Side-chain swaps in a nanobody against an archaeal HPr domain

A lysine on one of the target's helices, with glutamate, leucine and tyrosine nearby, marks a site that mixes charged and greasy surfaces. The target is an HPr domain-containing protein from Archaea, possibly a single domain of it, and the binder is a nanobody. All structures and outcomes here come from computation, not experiment.

Target: MAISVRLCSGRTSFEVTTGIKIDLIKASGKLKAKVATRHILLLNYMGVDVSMYPSGRMLIKAQNEESSLKIAGYLLDELGLAEPPKT

Starting nanobody: QVQLVESGGGLVQAGGSLRLSCAASGNISRIYKMGWYRQTPGSQRELVATIFYLAGRYAGNTNYVDSVKGRFTISGDNAKNTVYLQMSSLKPEDTAVYYCNLKGYRPKSLEDISYWGQGTQVTVSS

Folding the sequences together gives this model.
Amino acid sequence: MAISVRLCSGRTSFEVTTGIKIDLIKASGKLKAKVATRHILLLNYMGVDVSMYPSGRMLIKAQNEESSLKIAGYLLDELGLAEPPKT
Amino acid sequence: QVQLVESGGGLVQAGGSLRLSCAASGNISRIYKMGWYRQTPGSQRELVATIFYLAGRYAGNTNYVDSVKGRFTISGDNAKNTVYLQMSSLKPEDTAVYYCNLKGYRPKSLEDISYWGQGTQVTVSS
């Protein structure tokens, strides 16, 4: 439910906590992963390195907090896990 | 095209409370942040509070300007595309026009798009 973003200590990546559980096996069929296990997907998406976890936690090596949120949103959309805003 | 409508402003005595609402409508996709800003005549708009918005949801990742910490709370209602600013312990210094802001991005792009509401007046009398 709750989403958070923070800069990881000693790294150039941002942690996005989505609260949306992800079936990594199903996700690996939809995303081009560099490494795919039941515990983690490692991928490059839109030129950005991403680590994705079953909990919906993502580590995103984007330039800033805003870009990390955009990348996380696109990944959730690719997986069919995004809820559209009400119109 | 996105429309933002603020409501909930008004006149209140110092120490009182108000709850501002910002309802977003239109073609709302790829939103990552909503927030409240305020402005007095002759000054630039000042950030008040922000909340992150991911995958069609409002988040608990909130930020506040120091002068409102502990007094104001930003929150969202995922079901209504609405963000709120609960203002408590109001001071005359909080008198301003409060504007809702929505930040998004174009599909398959990282460039920002910013939308603004028309503002709602908050007046705090002593």

Numbering runs sequentially along each chain, not by an antibody scheme. Each variant is made from, and compared with, the working design, meaning the best so far.

1. Binder Leu110, in CDR3, packs against target Met46 and Lys70 and makes a backbone hydrogen bond to Lys70. Would Leu110 to Gly strengthen predicted binding? Result: No, it stays about the same, and the working design is unchanged. Glycine only grazes target Tyr74. Several CDR3 bonds disappear, but binder Phe52 gains target Glu66 and binder Tyr105 bonds to the backbone of target Gly73, which may compensate.

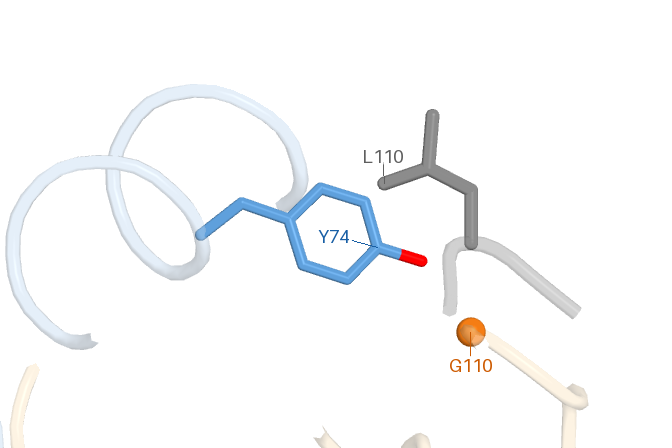
Leu110 to Gly near target Tyr74, with the old binder overlaid on the new pose, the old side chain gray, the new residue orange and the target blue. Dashes in these pictures mark polar contacts in a single prediction; the text counts only contacts that most of the models share.

2. Binder Tyr105, in CDR3, rests on target Lys70 and Tyr74. Gain, loss or no change from Tyr105 to Phe? Result: A predicted gain, and this becomes the working design. The ring keeps those partners and adds target Gly73 and Asp77, although binder Arg106 and Ser109 lose backbone bonds to Tyr74. Without its hydroxyl, the ring probably sits more snugly against the helix.

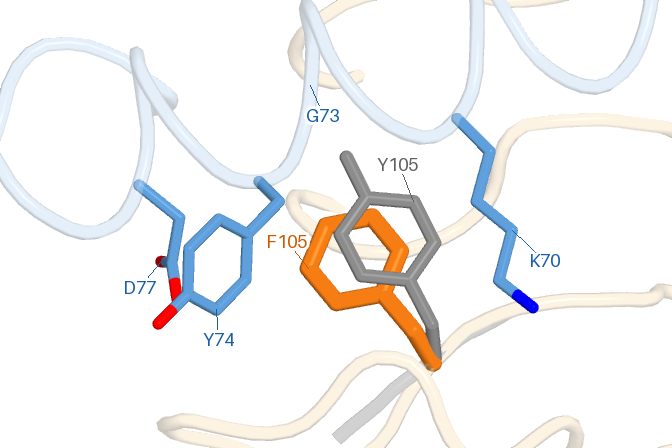
Tyr105 to Phe, with the old binder overlaid, beside target Lys70, Gly73, Tyr74 and Asp77.

3. Binder Tyr58, in CDR2, only brushes target Ile3. Is Tyr58 to Phe expected to hurt binding? Result: No, it is predicted to help, and it joins Phe105 in the working design. Phenylalanine is just as peripheral, so its own contacts do not explain the gain. The effect may be indirect: binder Ile28, Tyr32 and Arg57 gain packing on target Pro84, Leu69 and Ile20, respectively, while some other contacts fade.

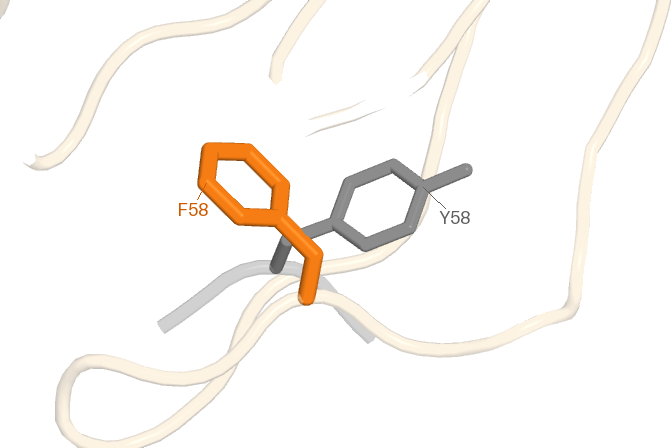
Tyr58 to Phe, with no target residue close enough to draw.

4. Binder Arg30, in CDR1, lies against target Asp77 and forms salt bridges with it and Glu78. If the binder carried Arg30 to Ser, would modelled binding get stronger? Result: No, it weakens sharply. Serine makes no lasting target contact, presumably because a short, neutral side chain can neither reach this acidic patch nor pair with its charge.

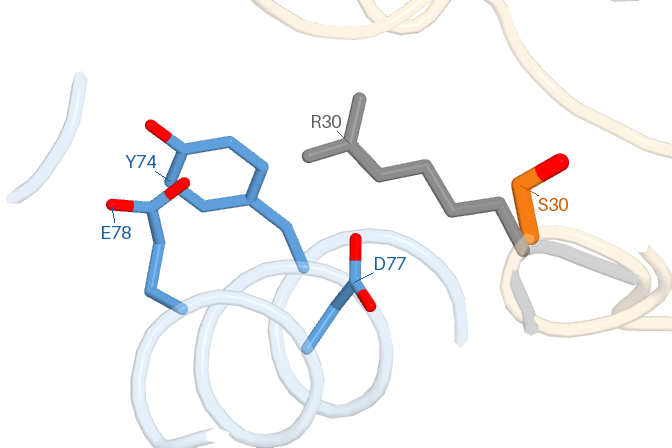
Arg30 to Ser near target Tyr74, Asp77 and Glu78.

5. Binder Ile28, in CDR1, leans on target Pro84. Does Ile28 to Asn bring a gain, a loss or no change? Result: Essentially no predicted change, and Ile28 stays. Asparagine holds no steady contact, which suggests that this touch on the target's tail contributes little.

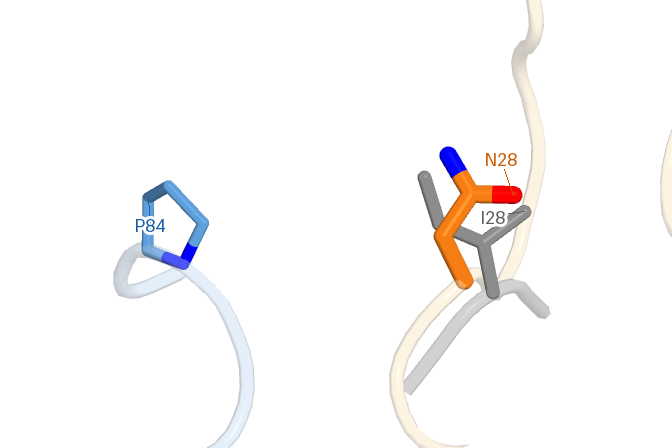
Ile28 to Asn beside target Pro84.

6. Binder Ala55, in CDR2, packs against target Ala82. Would Ala55 to Gly harm predicted binding? Result: Yes, it suffers. Glycine merely skims Ala82 and nearby target residues, including Ile20, Leu76 and Leu81. The methyl group probably fills a small nonpolar space, and glycine may also loosen the loop.

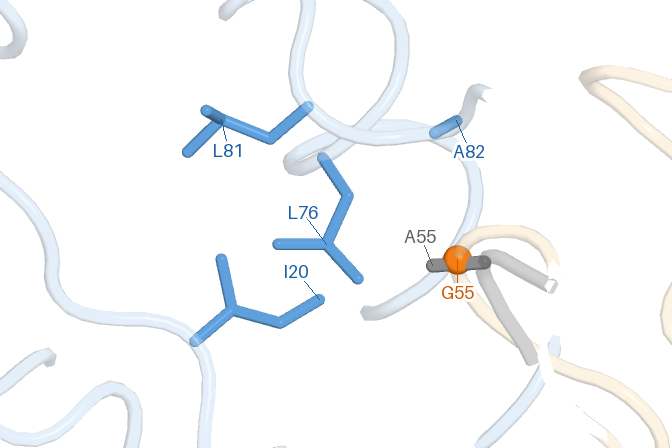
Ala55 to Gly among target Ile20, Leu76, Leu81 and Ala82.

7. Binder Leu54, in CDR2, nestles among target Ile3, Leu69, Ala72 and Leu76. Would Leu54 to Thr tighten predicted binding? Result: No, it becomes much weaker. Threonine keeps Ile3 and Leu69 and adds a hydrogen bond to the Leu69 backbone, but loses Ala72 and Leu76. The new bond apparently cannot make up for leaving a hydrophobic pocket underfilled.

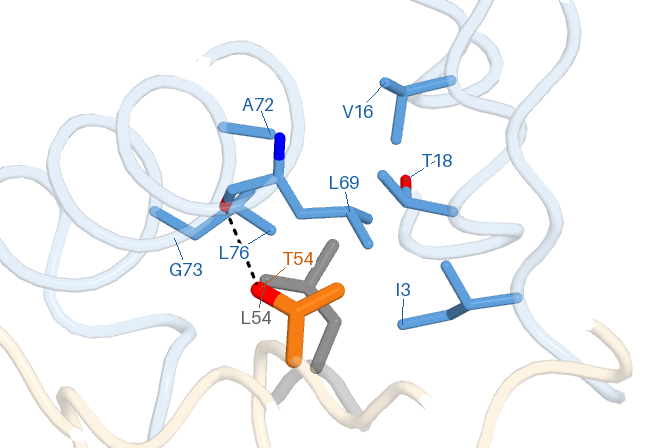
Leu54 to Thr amid target Ile3, Leu69, Ala72 and Leu76.

8. Binder Tyr32, in CDR1, lies across target Glu66, Leu69 and Lys70. Gain, loss or no change from Tyr32 to Gln? Result: A large predicted loss. The binder cannot be placed reliably, so there are no new contacts to interpret. A flexible amide is plausibly a poor substitute for a broad ring covering the helix.

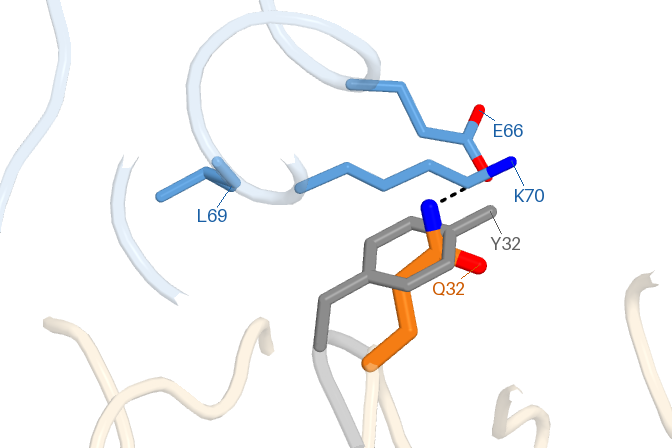
Tyr32 to Gln with target Glu66, Leu69 and Lys70.

9. Binder Gly56, in CDR2, lightly touches target Ala82, Pro84 and Pro85. Is Gly56 to Asn expected to cost binding strength? Result: Yes, predicted binding weakens. Asparagine packs on Pro84, but binder Ile28 loses that partner, and binder Arg30 and Tyr32 also shed packing. The added side chain may nudge CDR1 out of place.

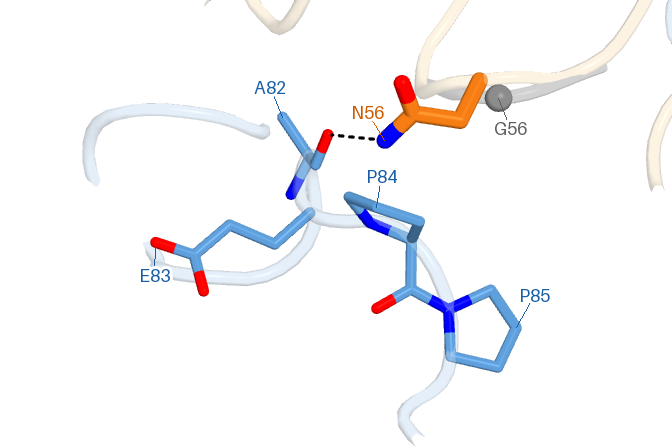
Gly56 to Asn beside target Ala82, Glu83, Pro84 and Pro85.

10. Binder Tyr32 covers target Leu69 and Lys70 as well as the acidic Glu66. With Tyr32 to Lys, would computed binding get stronger? Result: No, it falls steeply, and the pose is uncertain. Lysine could in principle pair with Glu66, but would also sit near Lys70. Taken with the glutamine variant, the likelier problem is the missing ring.

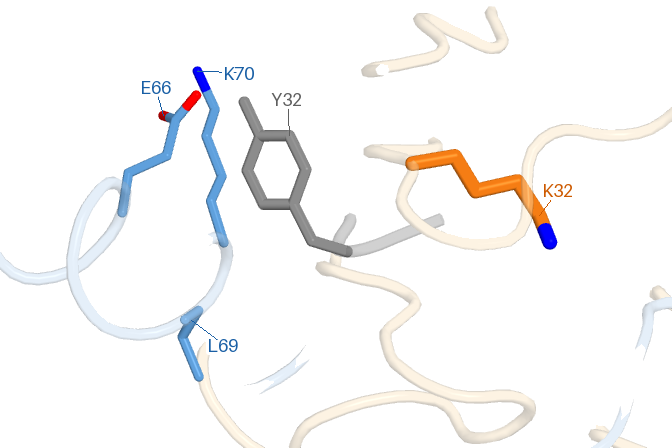
Tyr32 to Lys with target Glu66, Leu69 and Lys70.

11. Binder Phe105 packs against target Lys70, Gly73 and Tyr74. Is Phe105 to Asp a gain, a loss or neither? Result: A large predicted loss, with no dependable pose. Despite the nearby lysine, a small charged group probably cannot replace a ring on this surface, and burying it would mean stripping away its water.

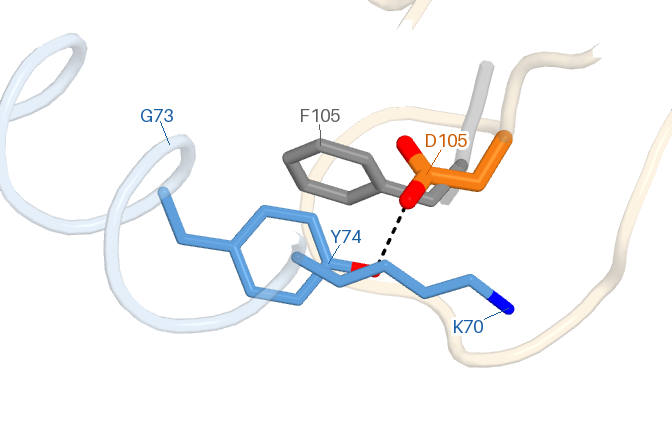
Phe105 to Asp facing target Lys70, Gly73 and Tyr74.

12. Binder Arg30 pairs with target Asp77 and Glu78. Does Arg30 to Lys hurt modelled binding? Result: Yes, though less than serine does. Lysine keeps the packing and salt bridge with Asp77 but misses Glu78. Positive charge seems to do part of the job, while arginine's longer reach and forked tip let it span the patch.

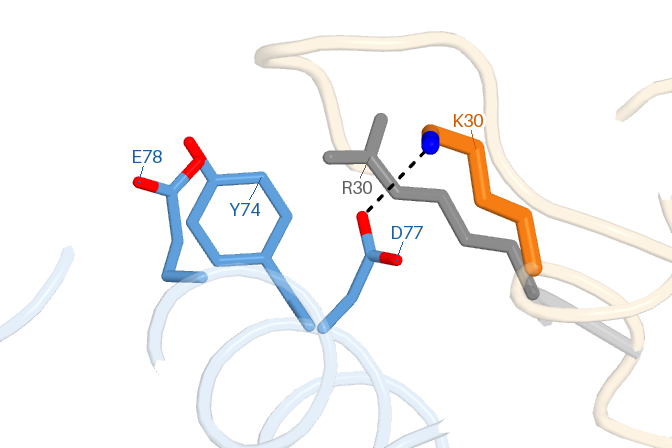
Arg30 to Lys near target Tyr74, Asp77 and Glu78.

13. Binder Asp112, in CDR3, forms a salt bridge with target Lys70 but lies near the like-charged target Glu66. Would Asp112 to Tyr improve predicted binding? Result: No, it weakens greatly, and no trustworthy pose emerges. The salt bridge may matter more than the repulsion, or the ring may simply be too bulky.

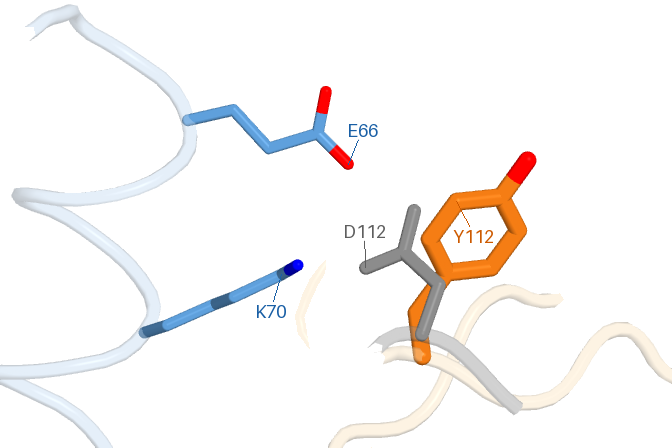
Asp112 to Tyr near target Glu66 and Lys70.

14. Binder Ser29, in CDR1, hydrogen-bonds to target Asp77 and touches target Ala82. Gain, loss or no change from Ser29 to Leu? Result: A predicted loss. Leucine finds no stable contact, and binder Ile28, Tyr32 and Arg57 lose packing. A small hydrogen-bond donor appears to suit the aspartate better than a larger, greasy side chain.

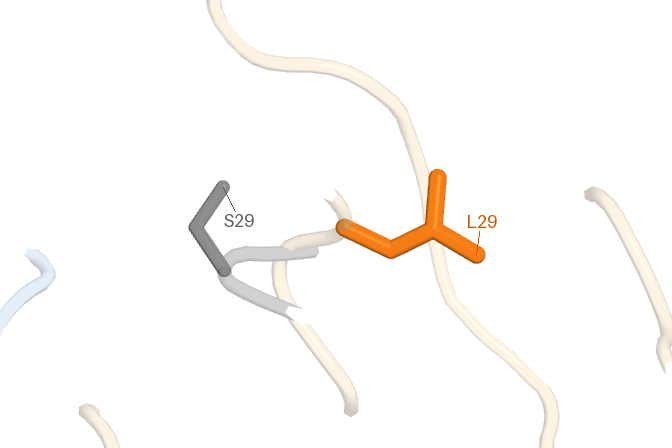
Ser29 to Leu, with the old binder overlaid and no target residue close enough to draw.

15. Binder Phe105 sits on target Lys70, Gly73 and Tyr74, with binder Phe58 now in place. Would Phe105 to Tyr set predicted binding back? Result: Yes, it weakens. Tyrosine keeps Lys70 and Tyr74 but loses Gly73. This mirrors variant 2 and supports the inference that the hydroxyl keeps the ring from settling closely.

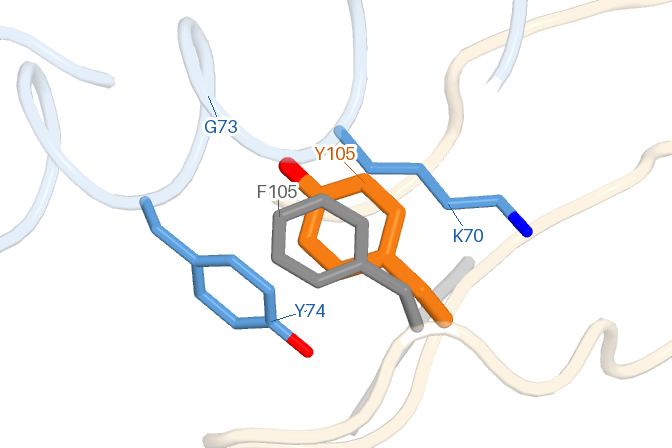
Phe105 to Tyr facing target Lys70, Gly73 and Tyr74.

16. Binder Arg57, in CDR2, rests against target Ile3 and Ile20. If the binder carried Arg57 to Leu, would predicted binding get stronger? Result: No, it stays about level, and Arg57 is retained. Leucine keeps Ile3 but lets go of Ile20. Since arginine's partners here are nonpolar, its charge is probably dispensable.

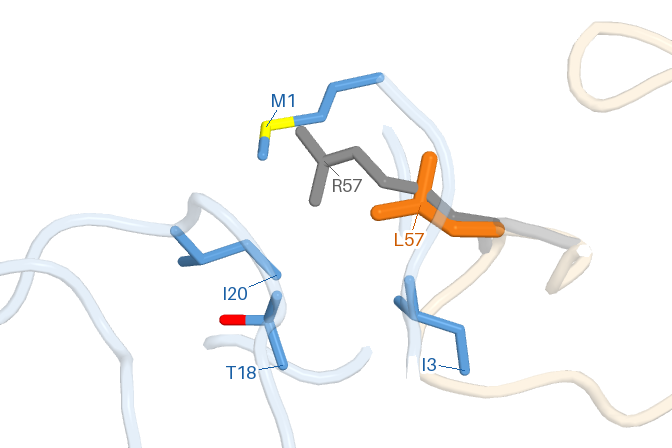
Arg57 to Leu near target Met1, Ile3, Thr18 and Ile20.

The best design overall is variant 3, carrying Tyr105 to Phe and Tyr58 to Phe. It is predicted to bind far better than the starting nanobody, although its modelled interface is only moderately certain.

Final nanobody: QVQLVESGGGLVQAGGSLRLSCAASGNISRIYKMGWYRQTPGSQRELVATIFYLAGRFAGNTNYVDSVKGRFTISGDNAKNTVYLQMSSLKPEDTAVYYCNLKGFRPKSLEDISYWGQGTQVTVSS

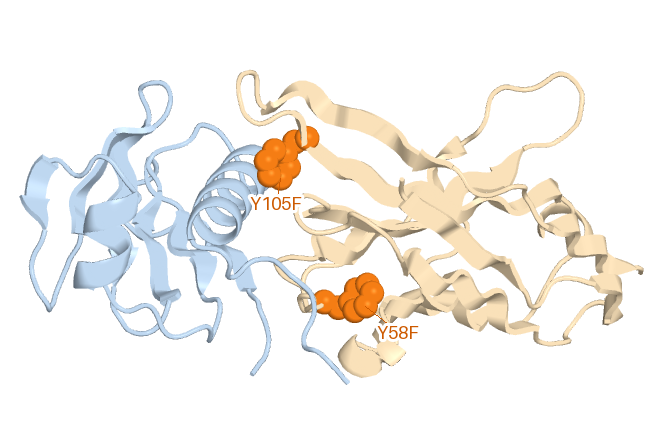
The whole final complex, with the target pale blue, the binder pale orange and the side chains that differ from the start as orange spheres.

For this target, the predictions favor aromatic rings along the helix that bears Lys70: binder Tyr32 over target Glu66, Leu69 and Lys70, and binder Phe105 over target Lys70, Gly73 and Tyr74. They favor binder Leu54 filling the hydrophobic pocket around target Leu76, with the small binder Ala55 and Gly56 beside it. Among polar contacts, they favor binder Arg30 spanning target Asp77 and Glu78, binder Ser29 bonding to Asp77, and binder Asp112 pairing with target Lys70. Binder position 58 does better with phenylalanine than tyrosine, for unclear reasons, while positions 28, 57 and 110 tolerate the swaps tried.

The changes to avoid in the binder, by these predictions, are trading the rings at 32 and 105 for polar or charged chains, restoring the hydroxyl at 105, shortening 30, 54 or 55, and adding bulk at 29, 56 or 112.